A patch of protein surface rich in leucine, isoleucine and valine poses an awkward chemical problem. Greasy side chains gain from being covered, but they offer little guidance on which way a partner should sit, and any polar group buried along with them needs something to replace the water it loses. The site here, on a PPM-type phosphatase domain-containing protein from Cyanophyceae, is such a patch, spread over strands and helices and dotted with charges.

The target sequence is: MIVLYTDGVTEAYNSHRKQYGLERLCEIVSRNCHKSAQEIRQVVIDDVRRHIGEQKVADDITLVVLKQR

The binder is a nanobody, which starts as: QVQLVESGGGSVQAGGSLRLSCVASGDTSNILVMGWFRQAPGKEREGVAALDRRDGTTYYADSVKGRFTVSLDNAKNTVYLQMNSLKPEDTALYYCAAWDVRYRGRYGFVILDYWGQGTQVTVSA

Modelled complex:
């Protein structure tokens, strides 16, 4: 499995100026690795949105999950 | 520092085939993964296929499995996307992309560094 992402994901700030970060991305993907690629993508996007809170979501947030066949 | 140029897009009828090409130029020494995204009007950009240059491992979206094949000519720094059994749902602007790998373990985490301009693929019913 490969996760393709833009800086907008890991550099997303919350109201306390803390970035989402690569460690949190790796953790949430690992916890959900049994799910489909589309489900993993949605779980990550939702988690990024929770981190951002009421701030505007950057339009350049891109995350794609592709699986080895 | 890297330029990506796509070609091979066009219009075909459903069931047809197209082959996209993407030539990478410039300082390509740090590019580990090459592949393809697409975006249809009114839809989110989605990954289509990717290839790890080190071991040749390929990755595909479920929607294109068995129909599309990604391949690489390392000598020419060129990645190809062979698209067979095309459907109207495959209509999109197809982008070549190149990535550096940020984390390697059970999962590859790859940050997107470079995009092409895109090449239009239109599939008629």
């Amino acid at each position: 499995m490969i996760v393709l992402y833009t800086d907008g994901v890991t550099e997303a700030y919350n109201s306390h100026r803390k970035q989402y970060g690569l460690e949190r991305l790796c953790e949430i993907v690992s916890r959900n690795c049994h799910k489909s690629a589309q489900e993993i993508r949605q779980v990550v996007i939702d988690d990024v949105r929770r981190h951002i809170g009421e701030q505007k979501v950057a339009d350049d947030i891109t995350l794609v999950v592709l699986k080895q066949r | 520092q890297v330029q990506l140029v796509e070609s091979g897009g066009g219009s075909v009828q459903a069931g047809g085939s197209l082959r996209l090409s993407c030539v990478a130029s410039g300082d390509t020494s740090n590019i580990l993964v090459m592949g393809w995204f697409r975006q249809a009007p009114g839809k989110e950009r989605e990954g289509v296929a990717a290839l790890d240059r080190r071991d040749g491992t390929t990755y595909y979206a479920d929607s294109v499995k068995g129909r599309f094949t990604v391949s690489l000519d390392n000598a020419k720094n060129t990645v190809y996307l062979q698209m067979n059994s095309l459907k109207p749902e495959d209509t999109a602007l197809y982008y070549c992309a190149a990535w550096d790998v940020r984390y390697r373990g059970r999962y590859g985490f790859v940050i997107l560094d470079y995009w092409g301009q895109g090449t239009q693929v239109t599939v008629s019913a």

Residues are numbered sequentially along each chain, with no antibody numbering scheme. Every structure and binding effect below is computed, and however plausible, none has been measured. Each design mutates the reference, meaning the best nanobody so far, and replaces it only by improving on it. The first reference is the starting sequence, which has no reliably modelled position on the target.

The first design makes the mutation Y59M in CDR2, and its predicted effect is negative. A flexible methionine replaces an aromatic ring, but neither version settles on the target, so there are no contacts to explain the difference. Y59 stays.

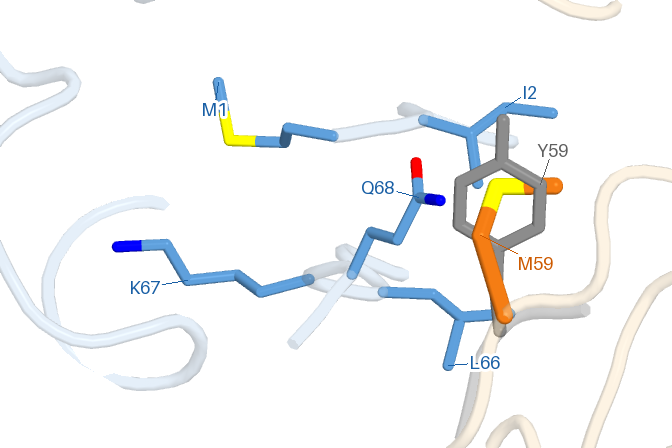
Y59M near the target's M1, I2, L66, K67 and Q68, with the old side chain in gray, the new one in orange and target residues in blue. The close-ups each come from a single predicted structure, whose polar contacts are dashed; the discussion ignores those that don't recur across predictions.

Next, L32D in CDR1 is combined with W99N and L112I in CDR3. Computed binding goes up sharply, and this becomes the reference. The nanobody now has a well-defined pose, in which I112 rests against the target's L4 and forms a backbone hydrogen bond with its Y5. Isoleucine favors extended backbones, which may help CDR3 lie along that strand. D32 and N99 make no lasting target contact, though they could shape the loops, so the credit belongs to the set.

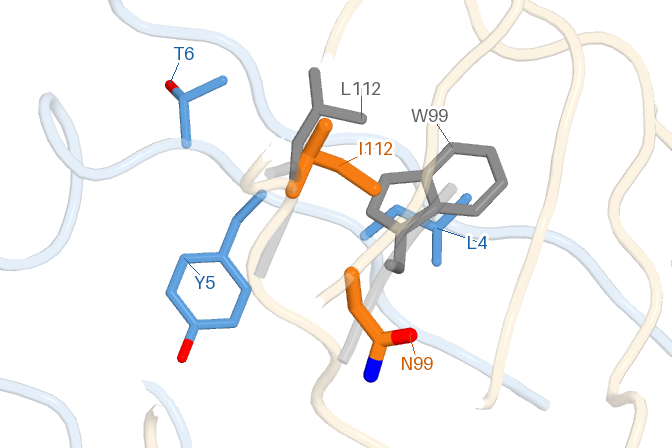
L112I and W99N, with the target's L4, Y5 and T6.

Pairing A50M in CDR2 with I112S has a strongly negative predicted effect. In the reference, A50 just grazes the target's L4 and L66, while I112 covers L4. With both mutated, no reliable pose remains. Methionine may be too large for the gap, serine too small and polar to cover a leucine, or both.

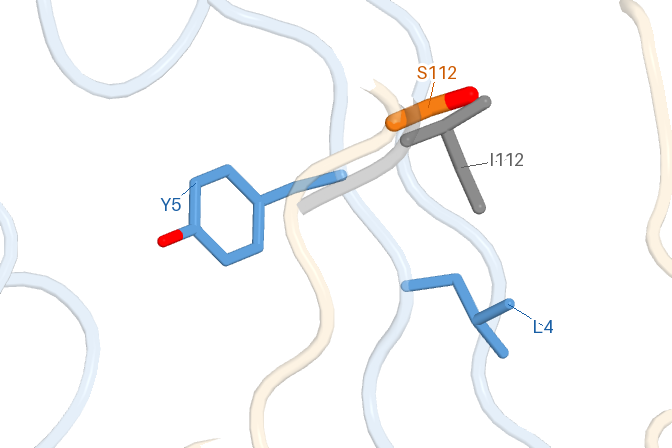
I112S beside the target's L4 and Y5.

With V101P and Y103G, both in CDR3, computed binding goes up, and the pair joins the reference. Neither position holds a steady target contact before or after, and the binder's I111 even loses its packing against the target's D7. The contacts therefore don't explain the gain. Proline restricts a backbone and glycine permits unusual turns, so a more favorable loop shape is one possibility.

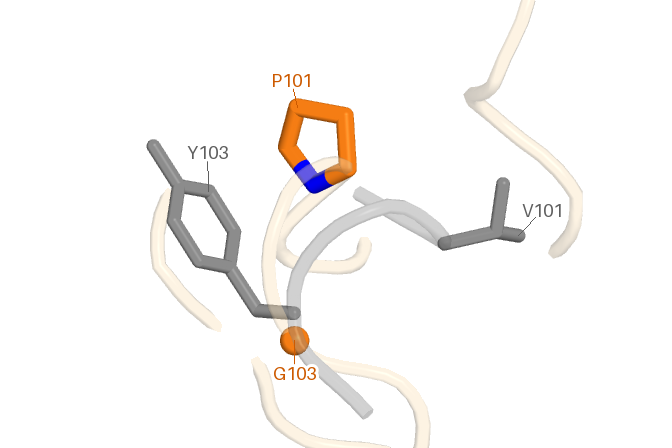
V101P and Y103G, with the old binder laid onto the new pose and no target residue near enough to draw.

Y59L together with I112Y sends computed binding far down, and the pose is no longer dependable. In the reference, Y59 spreads across the target's M1, I2, L66, K67 and Q68, a broad footprint that leucine would struggle to match. Tyrosine at 112, meanwhile, brings a bulky ring to where isoleucine meets the target's L4. Either could be responsible.

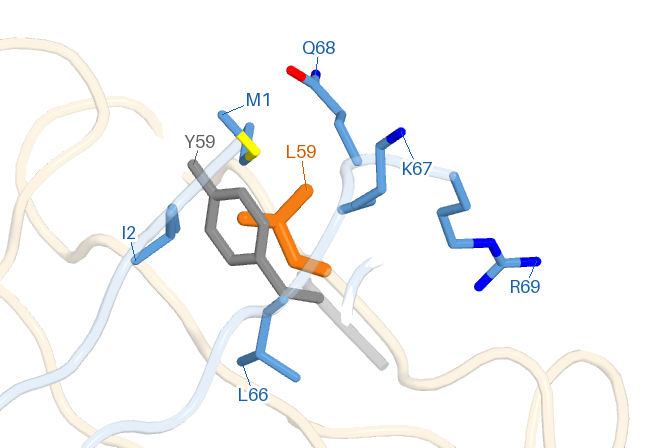
Y59L among the target's M1, I2, L66, K67, Q68 and R69.

For Y59K plus R106Y in CDR3, the predicted effect is large and negative. K59 still reaches the target's M1, I2 and L66 but lets go of K67 and Q68. Nearby, the binder's T57 leaves Q68 and its Y60 loses a backbone hydrogen bond to K67. Y106 lies against the target's L22 and C26 as arginine does, but cannot keep the salt bridge to E23. The binder's I111 regains the target's D7, apparently too little to compensate.

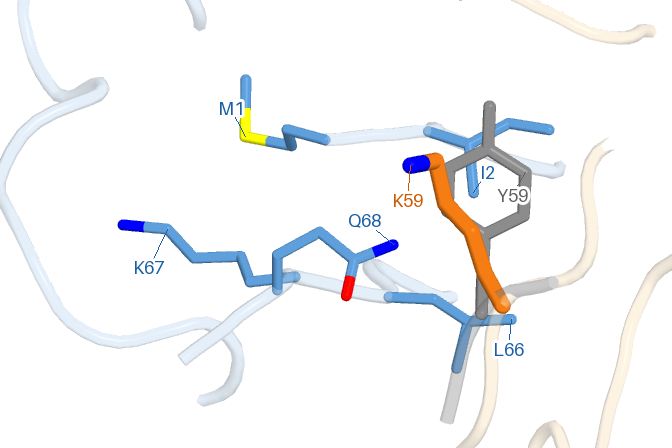
Y59K with the target's M1, I2, L66, K67 and Q68.

Another design combines R106M with I111F, and computed binding drops steeply. Methionine keeps the packing on the target's L22 and C26 while giving up the E23 salt bridge. F111 extends its reach from the target's Y5 to T6 and D7, so touching more residues is no guarantee of improvement. The missing charge may matter, as may the strain of fitting a larger ring.

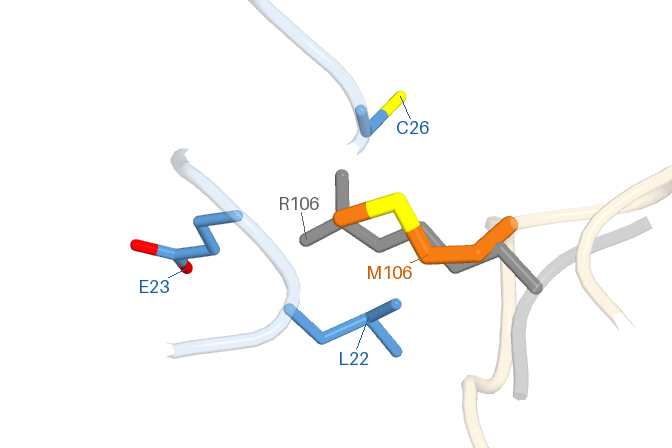
R106M next to the target's L22, E23 and C26.

A50M, G108Y and I112F together have a heavily negative predicted effect, leaving the nanobody without a trustworthy pose. All three add bulk at the interface. In the reference, G108 of CDR3 hydrogen-bonds through its backbone to the target's V3, and such a close approach may leave no room for tyrosine. Crowding around the target's L4 from positions 50 and 112 is just as plausible.

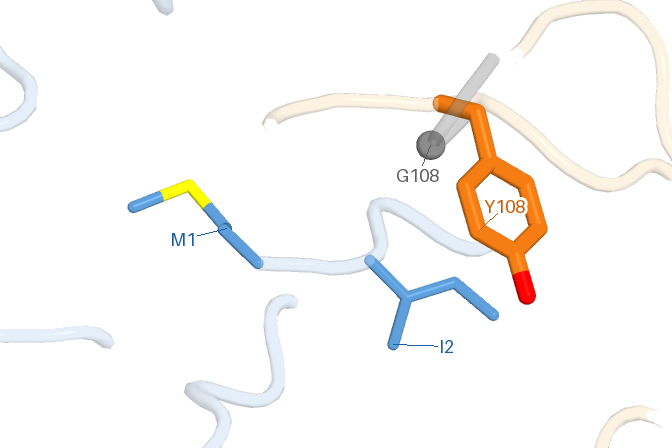
G108Y near the target's M1 and I2.

On its own, the CDR3 mutation F109I makes computed binding go down. F109 nestles between V3 on the target's strand and L25, C26 and V29 on a helix. Isoleucine keeps the helix contacts but trades V3 for Y5, while the binder's I111 picks up the target's D7 and its W115 picks up T6. Since both side chains are hydrophobic, the loss suggests that phenylalanine's size and flat shape fill this space better.

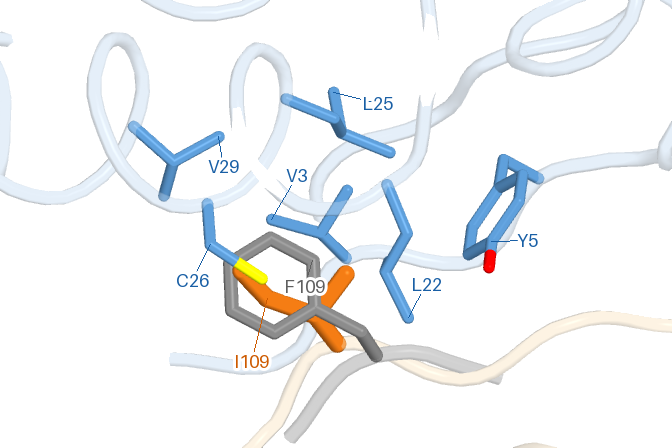
F109I amid the target's V3, Y5, L22, L25, C26 and V29.

The predicted effect of T57N in CDR2 with I112L is negative. N57 keeps threonine's packing against the target's Q68 and adds a hydrogen bond to it. L112, a return to the starting residue, preserves both the L4 contact and the backbone bond to Y5. The contacts reveal no loss, although a weaker strand preference in leucine would be consistent with the result.

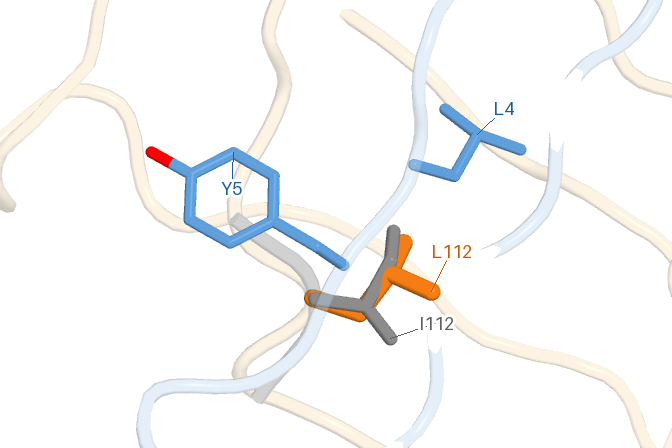
I112L with the target's L4 and Y5.

When Y59T is joined by I111V, computed binding falls a long way. Threonine reaches only the target's I2 and Q68, abandoning M1, L66 and K67. V111 holds on to the target's Y5 and also touches D7. The shrunken footprint at 59 is the more obvious suspect, though the two mutations are not tested separately.

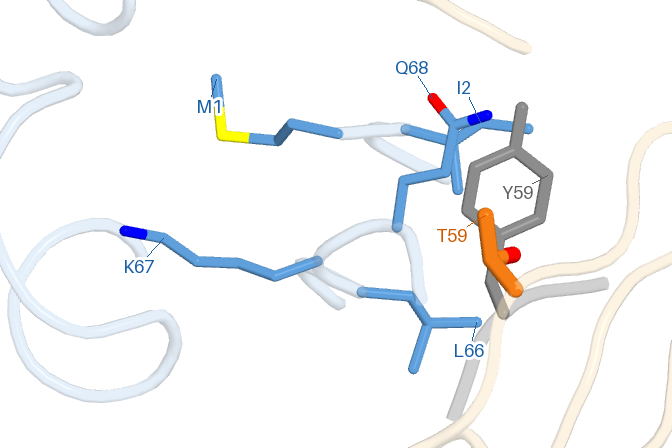
Y59T facing the target's M1, I2, L66, K67 and Q68.

F109Y, V110I and I112F each enlarge a CDR3 side chain, and the predicted effect is strongly negative. Each keeps its partners on the target: V3, L25, C26 and V29 for position 109, I2 and L4 for 110, and L4 for 112, with the backbone bonds intact. Elsewhere, though, the binder's V33 slips off the target's I2 and its Y59 off M1. The extra volume may be nudging the surfaces apart.

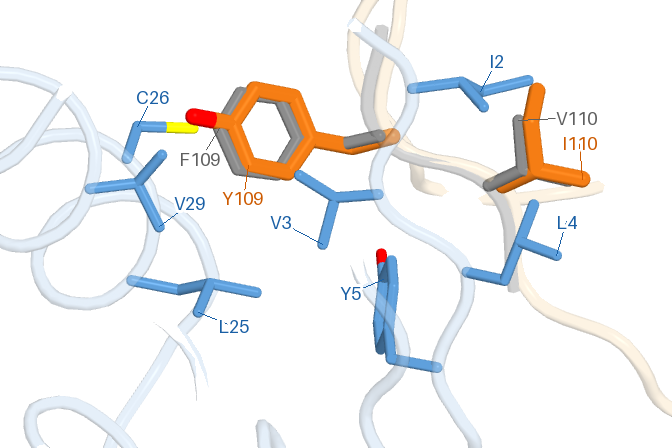
F109Y and V110I against the target's I2, V3, L4, Y5, L25, C26 and V29.

The same positions are then mutated as F109Y, V110E and I112T. Computed binding goes down by a wide margin. The contacts stay the same, including position 110's backbone bonds to the target's V3 and Y5, so any explanation has to come from chemistry. A tyrosine hydroxyl, a carboxylate and a threonine hydroxyl now sit against greasy target side chains, where they probably shed water with little in return.

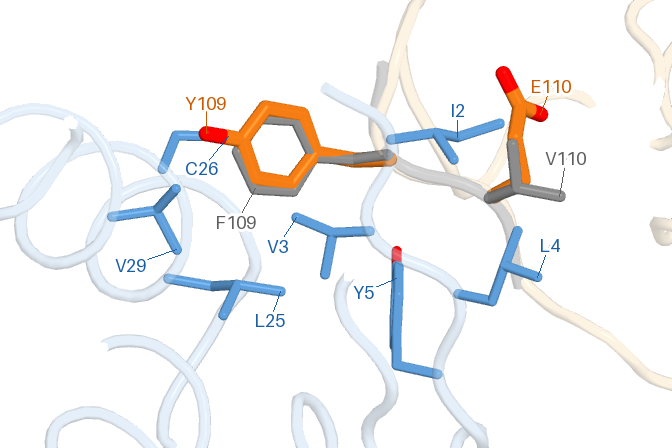
F109Y and V110E with the target's I2, V3, L4, Y5, L25, C26 and V29.

Combining T58F and Y59N in CDR2 with G108A gives a large negative predicted effect. F58 only brushes the target's Q68 and R69, as threonine does, and A108 retains the backbone bond to V3. N59 gains a hydrogen bond to the backbone of the target's Q68 and still touches I2, L66 and K67, but no longer packs on M1 or Q68. That bond may be poor compensation for a ring, though the other mutations could contribute.

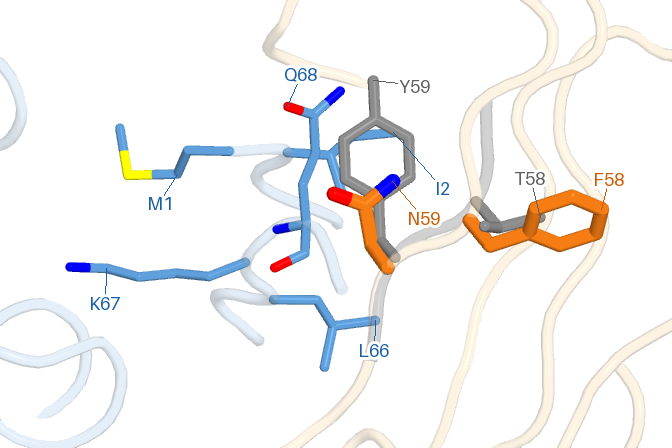
Y59N and T58F beside the target's M1, I2, L66, K67 and Q68.

With Y59R and R106N, computed binding plunges. R59 keeps only the target's I2 and Q68, and, as with lysine here, the binder's T57 and Y60 lose their holds on Q68 and K67. A positive charge may be unwelcome so close to the target's K67. N106, shorter than arginine and neutral, has no stable contact left with the target's L22, E23 or C26.

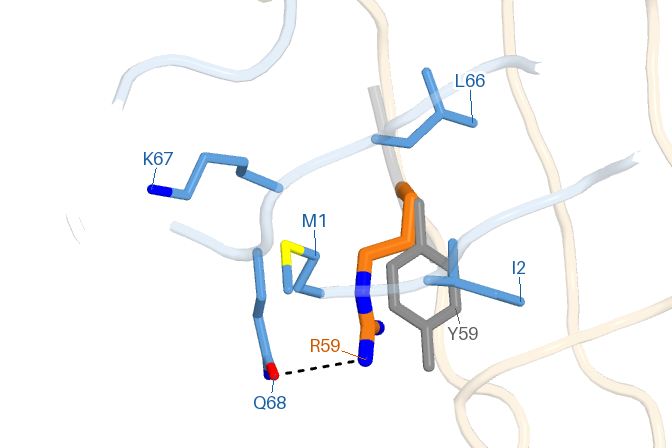
Y59R near the target's M1, I2, L66, K67 and Q68.

V33I in CDR1, Y59L and F109L make up the next design, whose predicted effect is severely negative. No convincing pose survives. The mutations are all hydrophobic, yet they enlarge the side chain resting on the target's I2 and remove both broadly packed rings. Shape appears to matter as well as greasiness, although the blame cannot be divided.

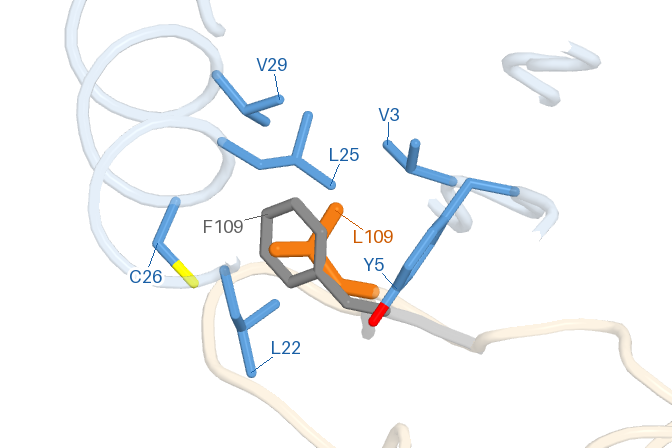
F109L with the target's V3, Y5, L22, L25, C26 and V29.

T57S alone leaves computed binding essentially level. Serine exchanges threonine's packing on the target's Q68 for a hydrogen bond, and the binder's T58 gains a backbone bond to the target's R69. These may simply balance the lost packing, since water competes for hydrogen bonds at the rim of an interface. The reference keeps T57.

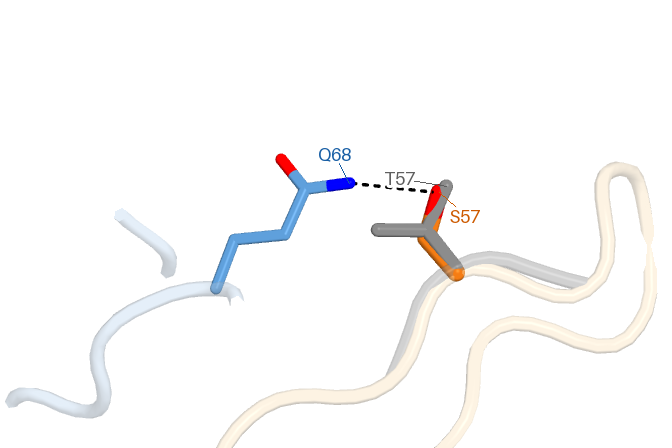
T57S and the target's Q68.

For V110A, the predicted effect is about neutral. Alanine gives up valine's packing on the target's I2 and L4 but keeps the backbone bonds to V3 and Y5, and the binder's I111 regains the target's D7. This suggests that position 110 contributes mostly through its backbone, which pairs with the target strand as in a β-sheet. V110 is retained.

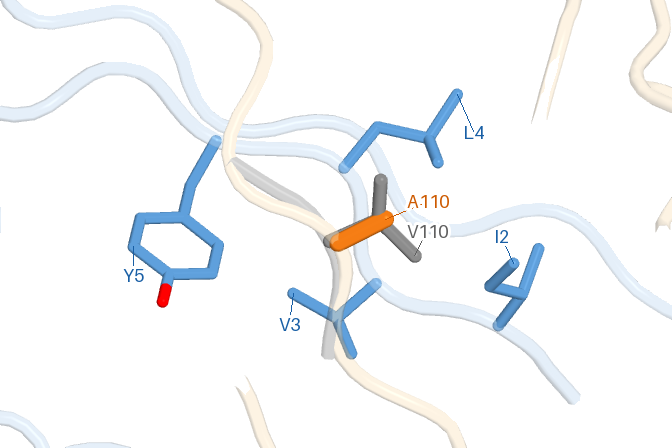
V110A over the target's I2, V3, L4 and Y5.

D113K reverses a charge in CDR3, and computed binding goes up, making this the new reference. Neither aspartate nor lysine has a persistent contact with the target, so direct interactions do not account for the gain. Longer-range electrostatics or a change in the loop's preferred shape might.

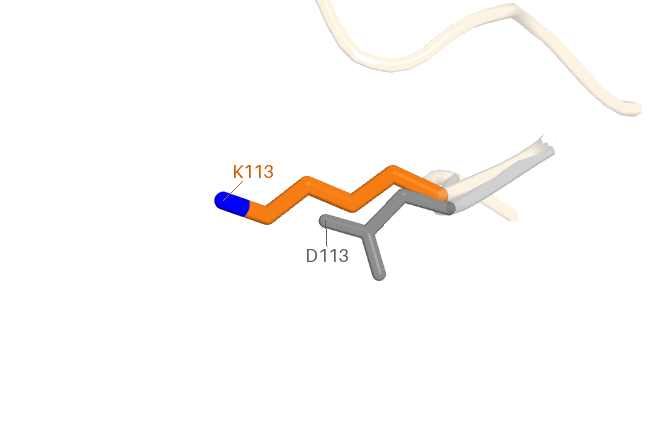
D113K, with no target residue close enough to be drawn.

That design is the best overall, with predicted binding far above the start and a confidently modelled interface. It carries L32D, W99N, V101P, Y103G, L112I and D113K.

Its sequence is: QVQLVESGGGSVQAGGSLRLSCVASGDTSNIDVMGWFRQAPGKEREGVAALDRRDGTTYYADSVKGRFTVSLDNAKNTVYLQMNSLKPEDTALYYCAANDPRGRGRYGFVIIKYWGQGTQVTVSA

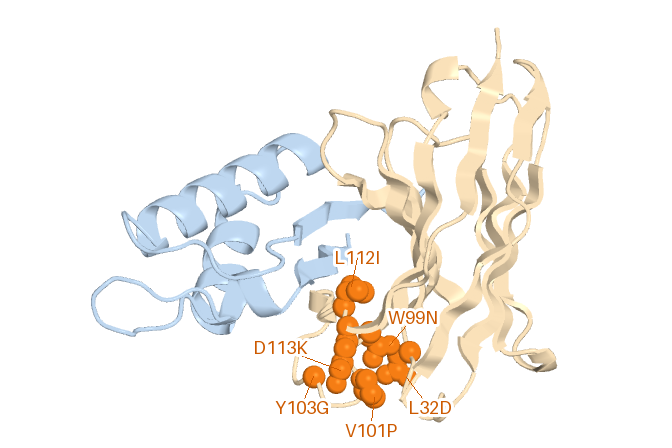
The final complex, with the target in pale blue, the binder in pale orange and side chains that differ from the start as orange spheres.

What the predictions favor on this target is a CDR3 that runs along its first strand, with binder positions 108, 110 and 112 hydrogen-bonding through their backbones to the target's V3 and Y5. The best design has glycine at 108, and valine and alanine serve about equally at 110. Phenylalanine is preferred at 109, between strand and helix. Isoleucine suits 111, against the target's Y5 and D7, and 112, against its L4. Arginine at 106 lies on the target's L22 and C26, though its salt bridge to E23 is absent from the final model and may not be essential.

The other anchor is the binder's Y59, whose broad ring spans both ends of the target chain. Every design that replaces it fares worse in the predictions. Around it, the binder's V33 covers the target's I2, and threonine or serine at 57 meets Q68. The framework helps too: F37 packs against the target's L4 and V64, E44 forms a salt bridge with its R41, Y60 bonds to the backbone of its K67, and Y60, K65 and F68 engage its R69.

The predictions argue against giving up the rings at 59 and 109. Less certainly, because the mutations come in groups, they discourage added bulk at 50, 108 and 112 and polar side chains on the greasy face of the CDR3 strand. An extra hydrogen bond is no assurance of better computed binding, while loop positions that make no steady contact with the target are well worth exploring.